# A Helical Minibinder on a Ubiquitin-Like Domain, Change by Change

The target is the UBL3-like ubiquitin domain-containing protein from Trebouxiophyceae, and the binder is a 68-residue helical minibinder.

Target sequence: MGANEVAVRFRHTCGVDSGPYPFPLAASISSLKEKLLAEWPAEGPLAGERPASVAEIKLICSGKFLENNVVLGSLKHVLGEPGSDVVVTMHVVLRPPLPAKAPAAPKAKEPESKSCCCIS

Starting binder sequence: SFMERMLAREASRLLREARDESPEEQAALVLARFLDRGVSKRRMRKFAYLFSGEAAREFRRFIRRAPQ

A model of the two together, with the target as the first chain:
């Protein structure tokens, strides 16, 4: 692993691991989520849990959720010794967005009560 | 023991900071911290009392799935 890269293993709460994958220290947490989504397995215990977007993925490192704009290089002091064969483990939590908080689909143009009262 | 009190104190702090997160996320946060500290699954069960309601159920569910 190069001196400006870090290997990241994603550990899911069910115990299945993804990776490890190399990332440059300049990579943001959002790019890690993109990689995790792009490499999501098509079969196995995770296949039915694939998130729809990176917004549904949360990563935990060292007991803290990581914000999307955090850069891996800023975490070097918690990642351990550079230059060794260290693999950083990040925990994956899937958090789907709230159900369409928008009003569900009301539009069902009402089958026909058109007669009415349309005003109310 | 002293280590268990320290772990309980840290878990409680994490839970207070994550009180706006879902019960599942609260449990996962503490689980991840305990895995980073090398706490065995059996020892993690001792900390279920720190959670309430659904979070406790989620924490026990995650422990069942966590690696040894």
């Amino acid at each position: 692993m190069g001196a400006n890269e870090v290997a990241v293993r994603f550990r899911h709460t069910c115990g299945v691991d993804s990776g490890p994958y190399p990332f440059p220290l300049a990579a943001s947490i959002s790019s890690l989520k993109e990689k995790l989504l792009a490499e999501w397995p098509a079969e196995g215990p995770l296949a039915g849990e694939r998130p729809a977007s990176v917004a549904e993925i949360k990563l935990i490192c060292s007991g803290k959720f990581l914000e999307n704009n955090v850069v891996l290089g800023s975490l070097k002091h918690v990642l351990g010794e550079p230059g060794s064969d260290v693999v950083v483990t990040m925990h994956v939590v899937l958090r789907p967005p709230l159900p369409a908080k928008a009003p569900a689909a009301p539009k069902a143009k009402e089958p026909e009560s058109k007669s009415c009262c349309c005003i109310s | 023991s002293f280590m268990e009190r320290m772990l309980a104190r840290e878990a409680s702090r994490l839970l207070r900071e994550a009180r706006d997160e879902s019960p599942e996320e609260q449990a996962a946060l503490v689980l991840a911290r305990f895995l980073d500290r090398g706490v065995s699954k059996r020892r993690m069960r001792k900390f279920a009392y720190l959670f309430s309601g659904e979070a406790a159920r989620e924490f026990r569910r995650f422990i069942r799935r966590a690696p040894q």

The site is a patch of strand residues (Arg11, Gly15, Lys58, Ile60, Thr89, His91, Val93 and Leu94) bordered by loop residues (Thr13, Cys14, Glu49, Ser62, Gly63, Lys64 and Phe65). It mixes greasy surface, positive charge and exposed backbone.

The starting binder met it mainly with helix 2. There Glu25 formed salt bridges with the target's Lys58 and Arg95, Leu29 sat against Ile60, Gly63, Lys64 and Phe65, Ala32 touched Ile60 and His91, and Leu35 touched His91. From helix 4, Phe62 reached Thr13 and Arg65 reached Cys14.

Everything below, structures and outcomes alike, was computed by a prediction model and has not been tested in the laboratory. Each design was built on the baseline, meaning the best design so far, and compared with it.

## 1. Glutamate 25 to glutamine

This change replaced a helix 2 residue that paired with the target's Lys58 and Arg95 and also rested on Phe65. Glutamine is nearly the same size but uncharged.

Binding after glutamate 25 to glutamine was predicted to be weaker, so the baseline stayed. The model settled on no reliable pose, leaving no new contacts to read. Loss of the negative charge facing two basic residues is a likely reason.

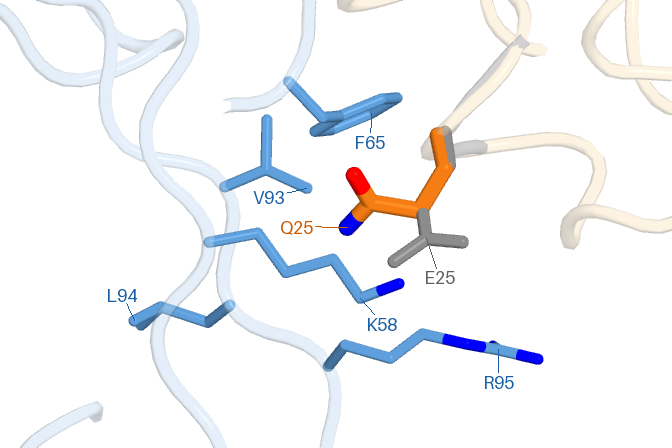
Glutamate 25 to glutamine near target residues Lys58, Phe65, Val93, Leu94 and Arg95, with the old side chain gray, the new one orange, the target blue, and the variant laid onto the earlier design's pose. These views use one predicted model apiece and draw its polar contacts as dashes; a bond that most other predictions lack is treated as absent in the text.

## 2. Glutamate 25 to glutamine, aspartate 36 to asparagine, arginine 65 to leucine

The same change at 25 was joined by two more. Asp36, late in helix 2, had only grazed the target's Ser62 and His91, while Arg65 in helix 4 lay against Cys14. All three changes removed a charge.

Under this trio, binding to the target was predicted to be worse, and the baseline stayed. Again no dependable pose emerged. The change at 25 had looked harmful alone, so it may account for some of the loss; the other two cannot be judged separately.

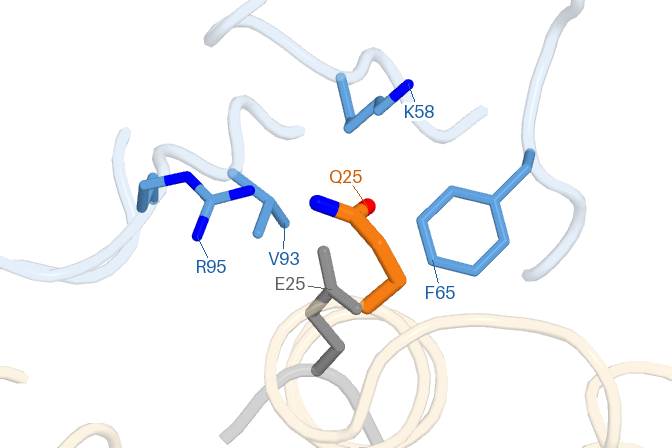
Glutamate 25 to glutamine near target residues Lys58, Phe65, Val93 and Arg95.

## 3. Alanine 66 to leucine

Residue 66 lies in the loop near the binder's C-terminal end. Its small alanine side chain only just reached the target's Thr13. Leucine is larger and just as nonpolar.

Predicted annotation for alanine 66 to leucine: affinity-enhancing. This design became the baseline. Leu66 now rested against Cys14, and the likely benefit is the extra nonpolar surface it buried there.

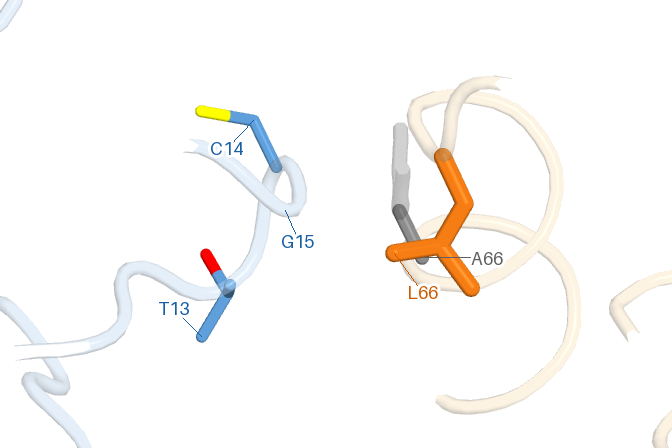
Alanine 66 to leucine near target residues Thr13, Cys14 and Gly15, with the old binder laid onto the new pose.

## 4. Glutamate 24 to lysine

Glu24, near the start of helix 2, made only glancing contact with the target's Leu94 and Pro96. The change reversed its charge and lengthened the side chain.

For the lysine 24 variant, the predicted binding affinity improved, and it became the baseline. The lysine side chain hydrogen-bonded to the backbone of Leu94, a specific contact that glutamate had lacked and a plausible source of the gain.

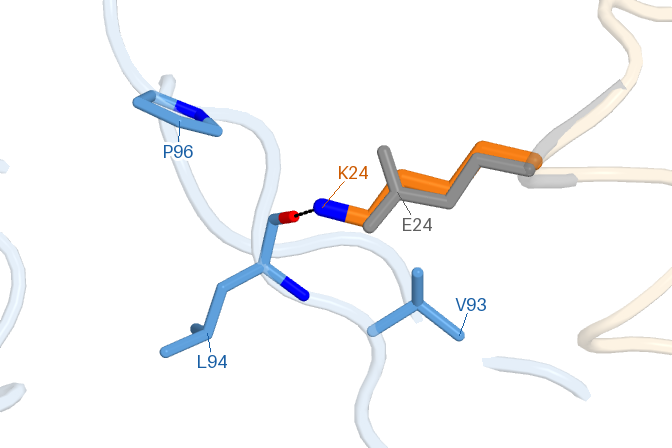
Glutamate 24 to lysine near target residues Val93, Leu94 and Pro96.

## 5. Leucine 31 to glutamine

Leu31 in helix 2 rested against the target's Thr13. Glutamine is similar in length but polar.

The glutamine 31 mutant was predicted to bind the target about as well as the baseline did, and the baseline was left unchanged. The Gln31 side chain hydrogen-bonded to the backbone of Thr13, and the binder's Arg65 gained a hydrogen bond to the same residue. The new polar contacts may simply have offset the lost nonpolar one.

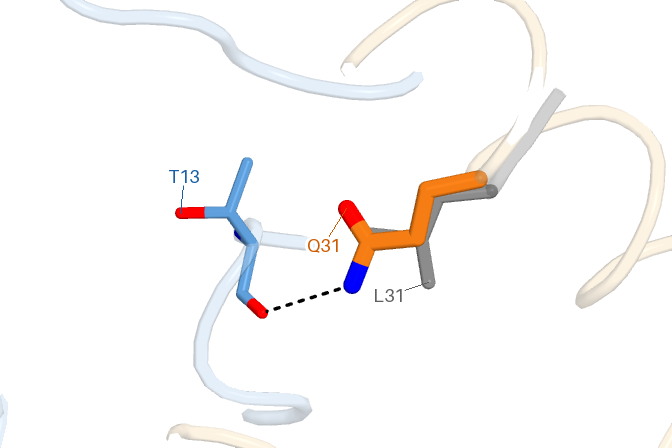
Leucine 31 to glutamine near target residue Thr13.

## 6. Leucine 29 to arginine, leucine 66 to tyrosine

Leu29 sat in the middle of the contact surface, against the target's Ile60, Gly63, Lys64 and Phe65. Leu66 lay on Cys14. One change brought in a long charged side chain, the other a bulky aromatic one.

Given this pair, the model expected binding that was greatly diminished, and the baseline stayed. Arg29 kept Phe65 and hydrogen-bonded to the backbone of Gly63 but lost Ile60 and Lys64, while Tyr66 moved to Thr13 and Gly15. A positive charge beside Lys64 is a plausible problem, though the two changes were not separated.

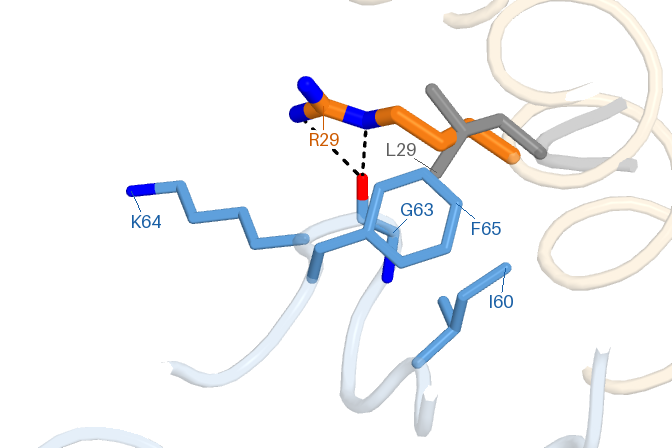
Leucine 29 to arginine near target residues Ile60, Gly63, Lys64 and Phe65.

## 7. Glutamate 25 to leucine, alanine 28 to proline

In the baseline, Glu25 held a salt bridge with the target's Lys58 and touched Phe65. Ala28, one helical turn on, lay against Val93.

Binding after these two changes was predicted to be weaker, and the baseline stayed. Leu25 still touched Phe65 but could not pair with Lys58. Pro28 still met Val93, and the binder's Asp36 gained a salt bridge with Arg11. The lost charge pair, or proline's poor fit inside a helix, could explain the result.

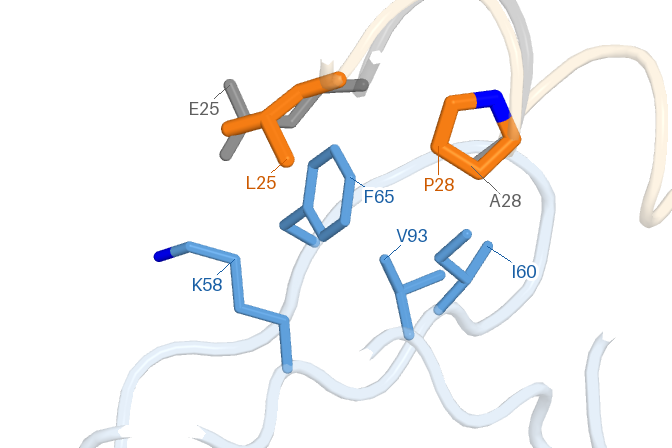
Glutamate 25 to leucine and alanine 28 to proline near target residues Lys58, Ile60, Phe65 and Val93.

## 8. Alanine 28 to methionine, leucine 29 to glutamate, proline 67 to tryptophan

This design enlarged the residue facing the target's Val93, put a negative charge where Leu29 had met Ile60, Gly63, Lys64 and Phe65, and placed a large aromatic at loop position 67, which had just brushed Cys14 and Gly15.

Under these changes, binding to the target was predicted to be far worse, and the baseline stayed. No trustworthy pose was found. A charged side chain in place of Leu29 would suit Ile60 and Phe65 poorly, but the blame cannot be divided.

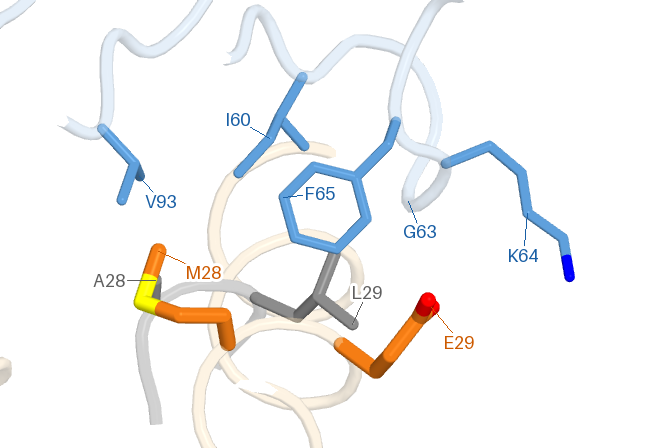
Leucine 29 to glutamate and alanine 28 to methionine near target residues Ile60, Gly63, Lys64, Phe65 and Val93.

## 9. Methionine 6 to glutamate, glutamate 58 to histidine

Met6 in helix 1 and Glu58 in helix 4 both lay away from the interface, with no lasting contact to the target. The first change added a negative charge and the second removed one.

Predicted annotation for the pair: affinity-enhancing. The design became the baseline. Neither new residue touched the target, so the contacts do not explain the gain.

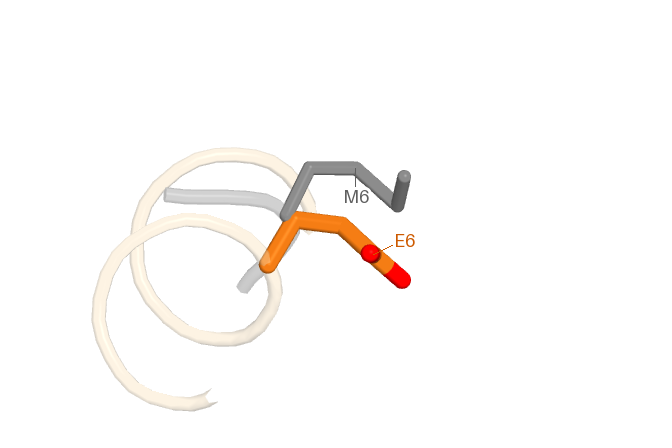
Methionine 6 to glutamate, with no target residue close enough to be drawn.

## 10. Leucine 29 to histidine, arginine 65 to valine, leucine 66 to glutamate

Leu29 still lay against the target's Ile60, Gly63 and Phe65. Arg65 touched Cys14 and now formed a salt bridge with Glu49, and Leu66 also met Cys14. The changes made two nonpolar contacts polar and one charged contact nonpolar.

For this triple variant, the predicted binding affinity declined sharply, and the baseline stayed. The model gave no firm pose. Polarity was mismatched at all three positions, so none can be singled out.

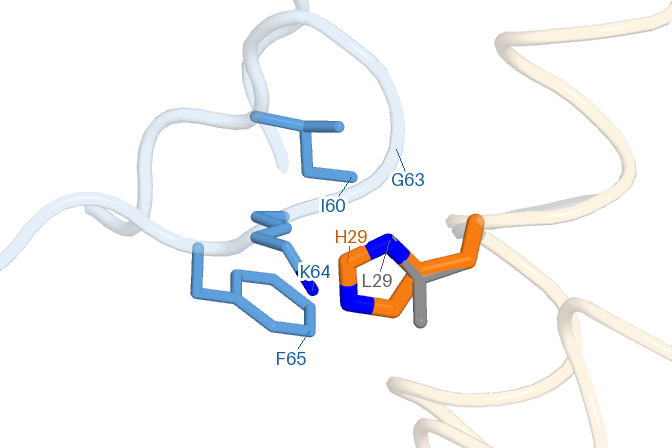
Leucine 29 to histidine near target residues Ile60, Gly63, Lys64 and Phe65, with the variant laid onto the earlier design's pose.

## 11. Aspartate 36 to serine, phenylalanine 62 to alanine

By now Asp36 hydrogen-bonded to the target's His91 and lay against it, while Phe62 covered Thr13. Both replacements were smaller.

The double mutant was predicted to bind the target far less avidly than the baseline, which stayed. With no clear pose, the likeliest reading is that the shorter side chains gave up contact, in unknown proportions.

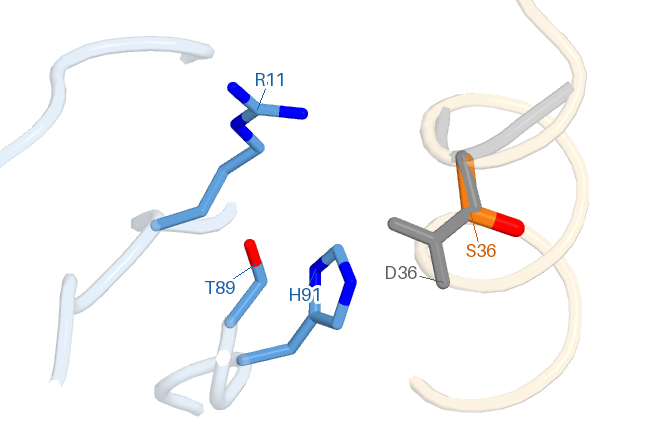
Aspartate 36 to serine near target residues Arg11, Thr89 and His91, with the variant laid onto the earlier design's pose.

## 12. Phenylalanine 62 to leucine

Here position 62 changed alone. The aromatic ring against the target's Thr13 gave way to a smaller nonpolar side chain.

Given phenylalanine 62 to leucine, the model expected binding that was diminished, and the baseline stayed. Leu62 still touched Thr13 and the binder's Leu29 picked up Lys64, but Leu66 lost Cys14. Leucine probably filled the space less well than the ring.

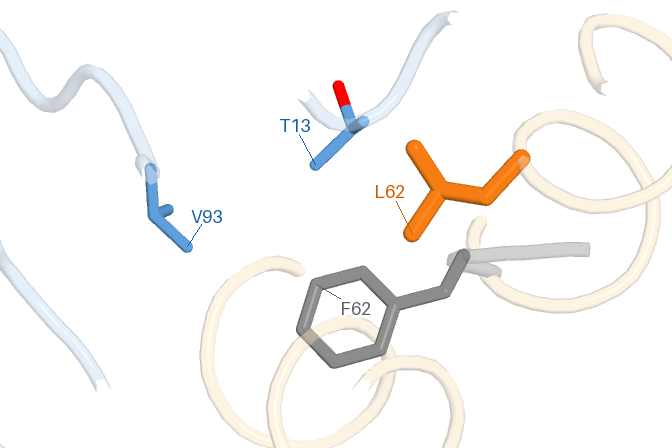
Phenylalanine 62 to leucine near target residues Thr13 and Val93.

## 13. Leucine 29 to tyrosine, leucine 35 to tyrosine

Leu29 held its usual place against the target's Ile60, Gly63 and Phe65, and Leu35 lay on Arg11 and His91. Both became larger and aromatic, each with a hydroxyl group.

Binding after the two tyrosine changes was predicted to be much weaker, and the baseline stayed. Tyr29 kept its contacts, regained Lys64 and hydrogen-bonded to the backbone of Gly63. Tyr35, however, lost His91, and the binder's Glu25 lost Phe65. The added bulk may have disturbed the fit, despite the new contacts.

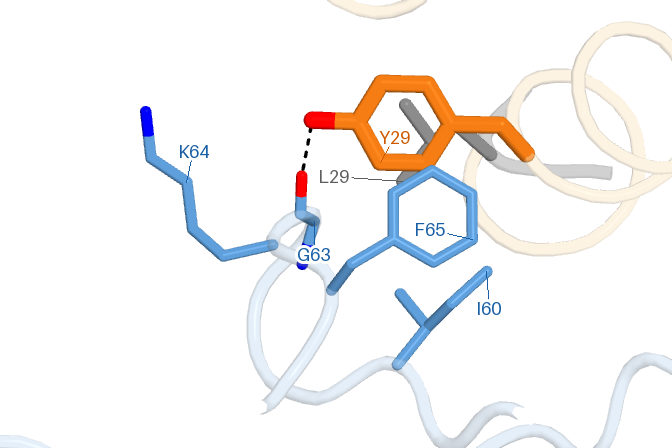
Leucine 29 to tyrosine near target residues Ile60, Gly63, Lys64 and Phe65.

## 14. Alanine 28 to phenylalanine, leucine 29 to arginine, leucine 35 to isoleucine

Three helix 2 contacts changed together: Ala28 on the target's Val93, Leu29 on Ile60, Gly63 and Phe65, and Leu35 on Arg11 and His91.

Under this trio, binding to the target was predicted to be far worse, and the baseline stayed. No reliable pose resulted. A large ring in place of a small alanine may have crowded the interface, but any of the three could have contributed.

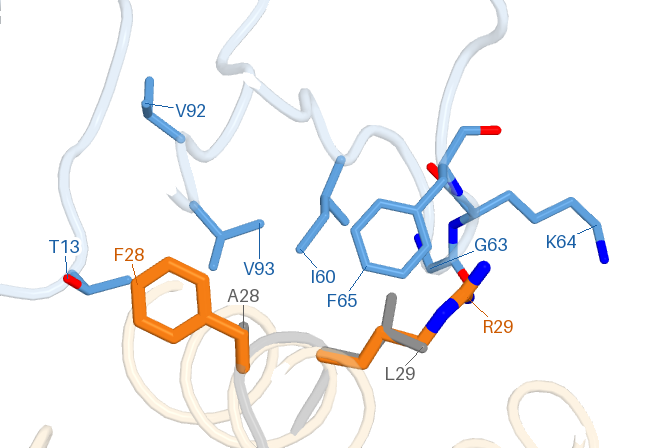
Alanine 28 to phenylalanine and leucine 29 to arginine near target residues Thr13, Ile60, Gly63, Lys64, Phe65, Val92 and Val93, with the variant laid onto the earlier design's pose.

## 15. Glutamate 21 to alanine, leucine 31 to glutamine, glycine 53 to proline

Glu21, in the loop before helix 2, rested on the target's Phe65. Leu31 lay on Thr13, and Gly53 in helix 4 had no lasting contact. The change at 31 was the one tried earlier on its own.

Predicted annotation for the triple change: affinity-enhancing. It became the baseline. Gln31 both touched Thr13 and hydrogen-bonded to its backbone, Ala21 only skimmed Phe65, and Pro53 stayed clear of the target. Since glutamine 31 alone had looked neutral on an earlier baseline, the source of the gain remains open.

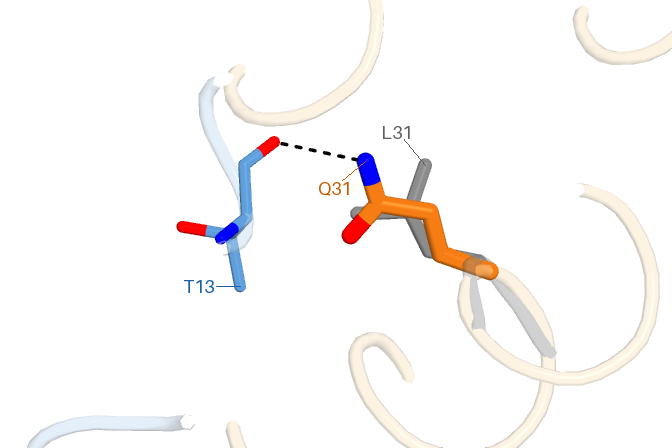
Leucine 31 to glutamine near target residue Thr13.

## 16. Leucine 29 to alanine, phenylalanine 62 to lysine

Leu29, on the target's Ile60, Gly63 and Phe65, was cut back to a small side chain. Phe62, on Thr13, became long and charged.

For this double variant, the predicted binding affinity fell steeply, and the baseline stayed. The pose was again unreliable. Both changes removed nonpolar bulk, which probably mattered, though their shares are unknown.

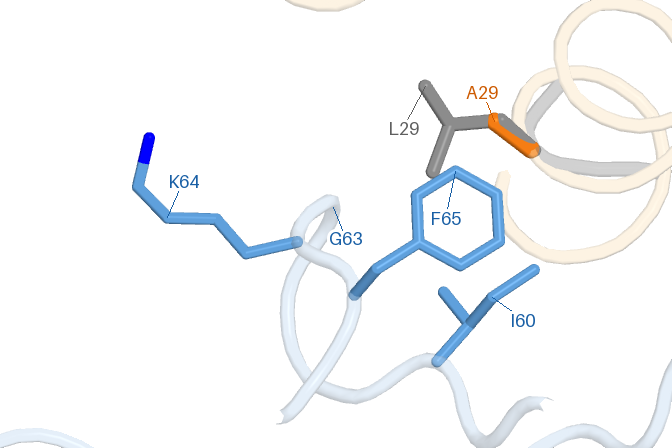
Leucine 29 to alanine near target residues Ile60, Gly63, Lys64 and Phe65, with the variant laid onto the earlier design's pose.

## 17. Leucine 14 to threonine, leucine 35 to glutamine, arginine 65 to leucine

Leu14 in helix 1 had faint contact with the target's Gly63, Leu35 lay on His91, and Arg65 combined contact with Cys14 and a salt bridge to Glu49.

The triple mutant was predicted to bind the target far less avidly than the baseline, which stayed. Thr14 still grazed Gly63. Gln35 kept His91 and hydrogen-bonded to Arg11, while Leu65 kept Cys14 but lost the charge pair with Glu49. The binder's Pro67 gained Gly15, and Gln31 no longer lay against Thr13. The missing salt bridge is one plausible cause among several.

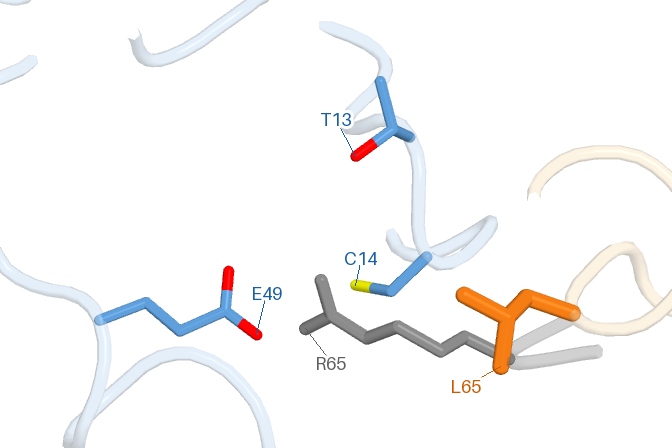
Arginine 65 to leucine near target residues Thr13, Cys14 and Glu49.

## 18. Lysine 24 to isoleucine

Lys24, introduced earlier, hydrogen-bonded through its side chain to the backbone of the target's Leu94. Isoleucine is nonpolar and cannot do so.

Given lysine 24 to isoleucine, the model expected binding that was greatly diminished, and the baseline stayed. Ile24 merely skimmed Leu94, although the binder's Leu29 gained Lys64. Loss of the hydrogen bond is the likely reason.

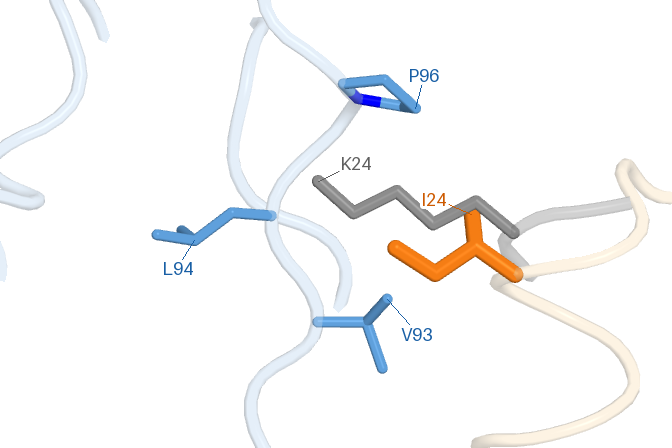
Lysine 24 to isoleucine near target residues Val93, Leu94 and Pro96.

## The final design

The best design overall was the one with alanine 21, glutamine 31 and proline 53, built on leucine 66, lysine 24, glutamate 6 and histidine 58. Its predicted binding was far stronger than the starting binder's.

Final binder sequence: SFMERELAREASRLLREARDASPKEQAALVQARFLDRGVSKRRMRKFAYLFSPEAARHFRRFIRRLPQ

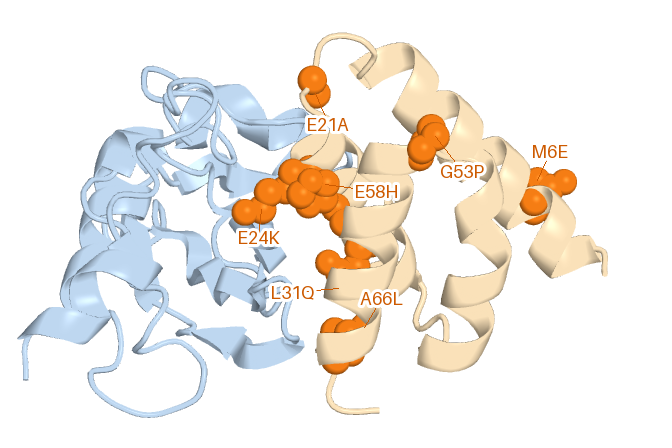
The whole final complex, with the target pale blue, the binder pale orange, and the side chains that differ from the start shown as orange spheres.

## What this target wants from a binder

The predictions favored a helix 2 with a nonpolar center and polar contacts around it. Leucine at 29, facing Ile60, Gly63 and Phe65, looked hard to replace: designs with arginine, glutamate, histidine, tyrosine or alanine there all fell far behind, though always alongside other changes. Leucine at 35, near His91, and a small alanine at 28, against Val93, carry the same advice and the same doubt. Ala32, also on His91, was never varied.

Around that center, position 24 called for lysine, which reached the backbone of Leu94; both glutamate and isoleucine did less well in single changes. Glutamate suited position 25, near Lys58 and Phe65, since removing its charge alone was unfavorable. Glutamine at 31 was acceptable by itself and appeared in the final design. Aspartate at 36, on His91, is worth keeping, although its replacements were tested only in combination.

On the other side of the site, position 62 favored phenylalanine against Thr13, as even leucine was predicted to be weaker. Leucine at 66 improved on alanine beside Cys14. Arginine at 65 could pair with Glu49, and designs that lost it did worse, again never in isolation.

The predictions therefore advise against charge or excess bulk at the center of helix 2, and against giving up the polar contacts at its edges. They also leave a caution: some gains came with changes that never touched the target, so contacts alone do not tell the whole story.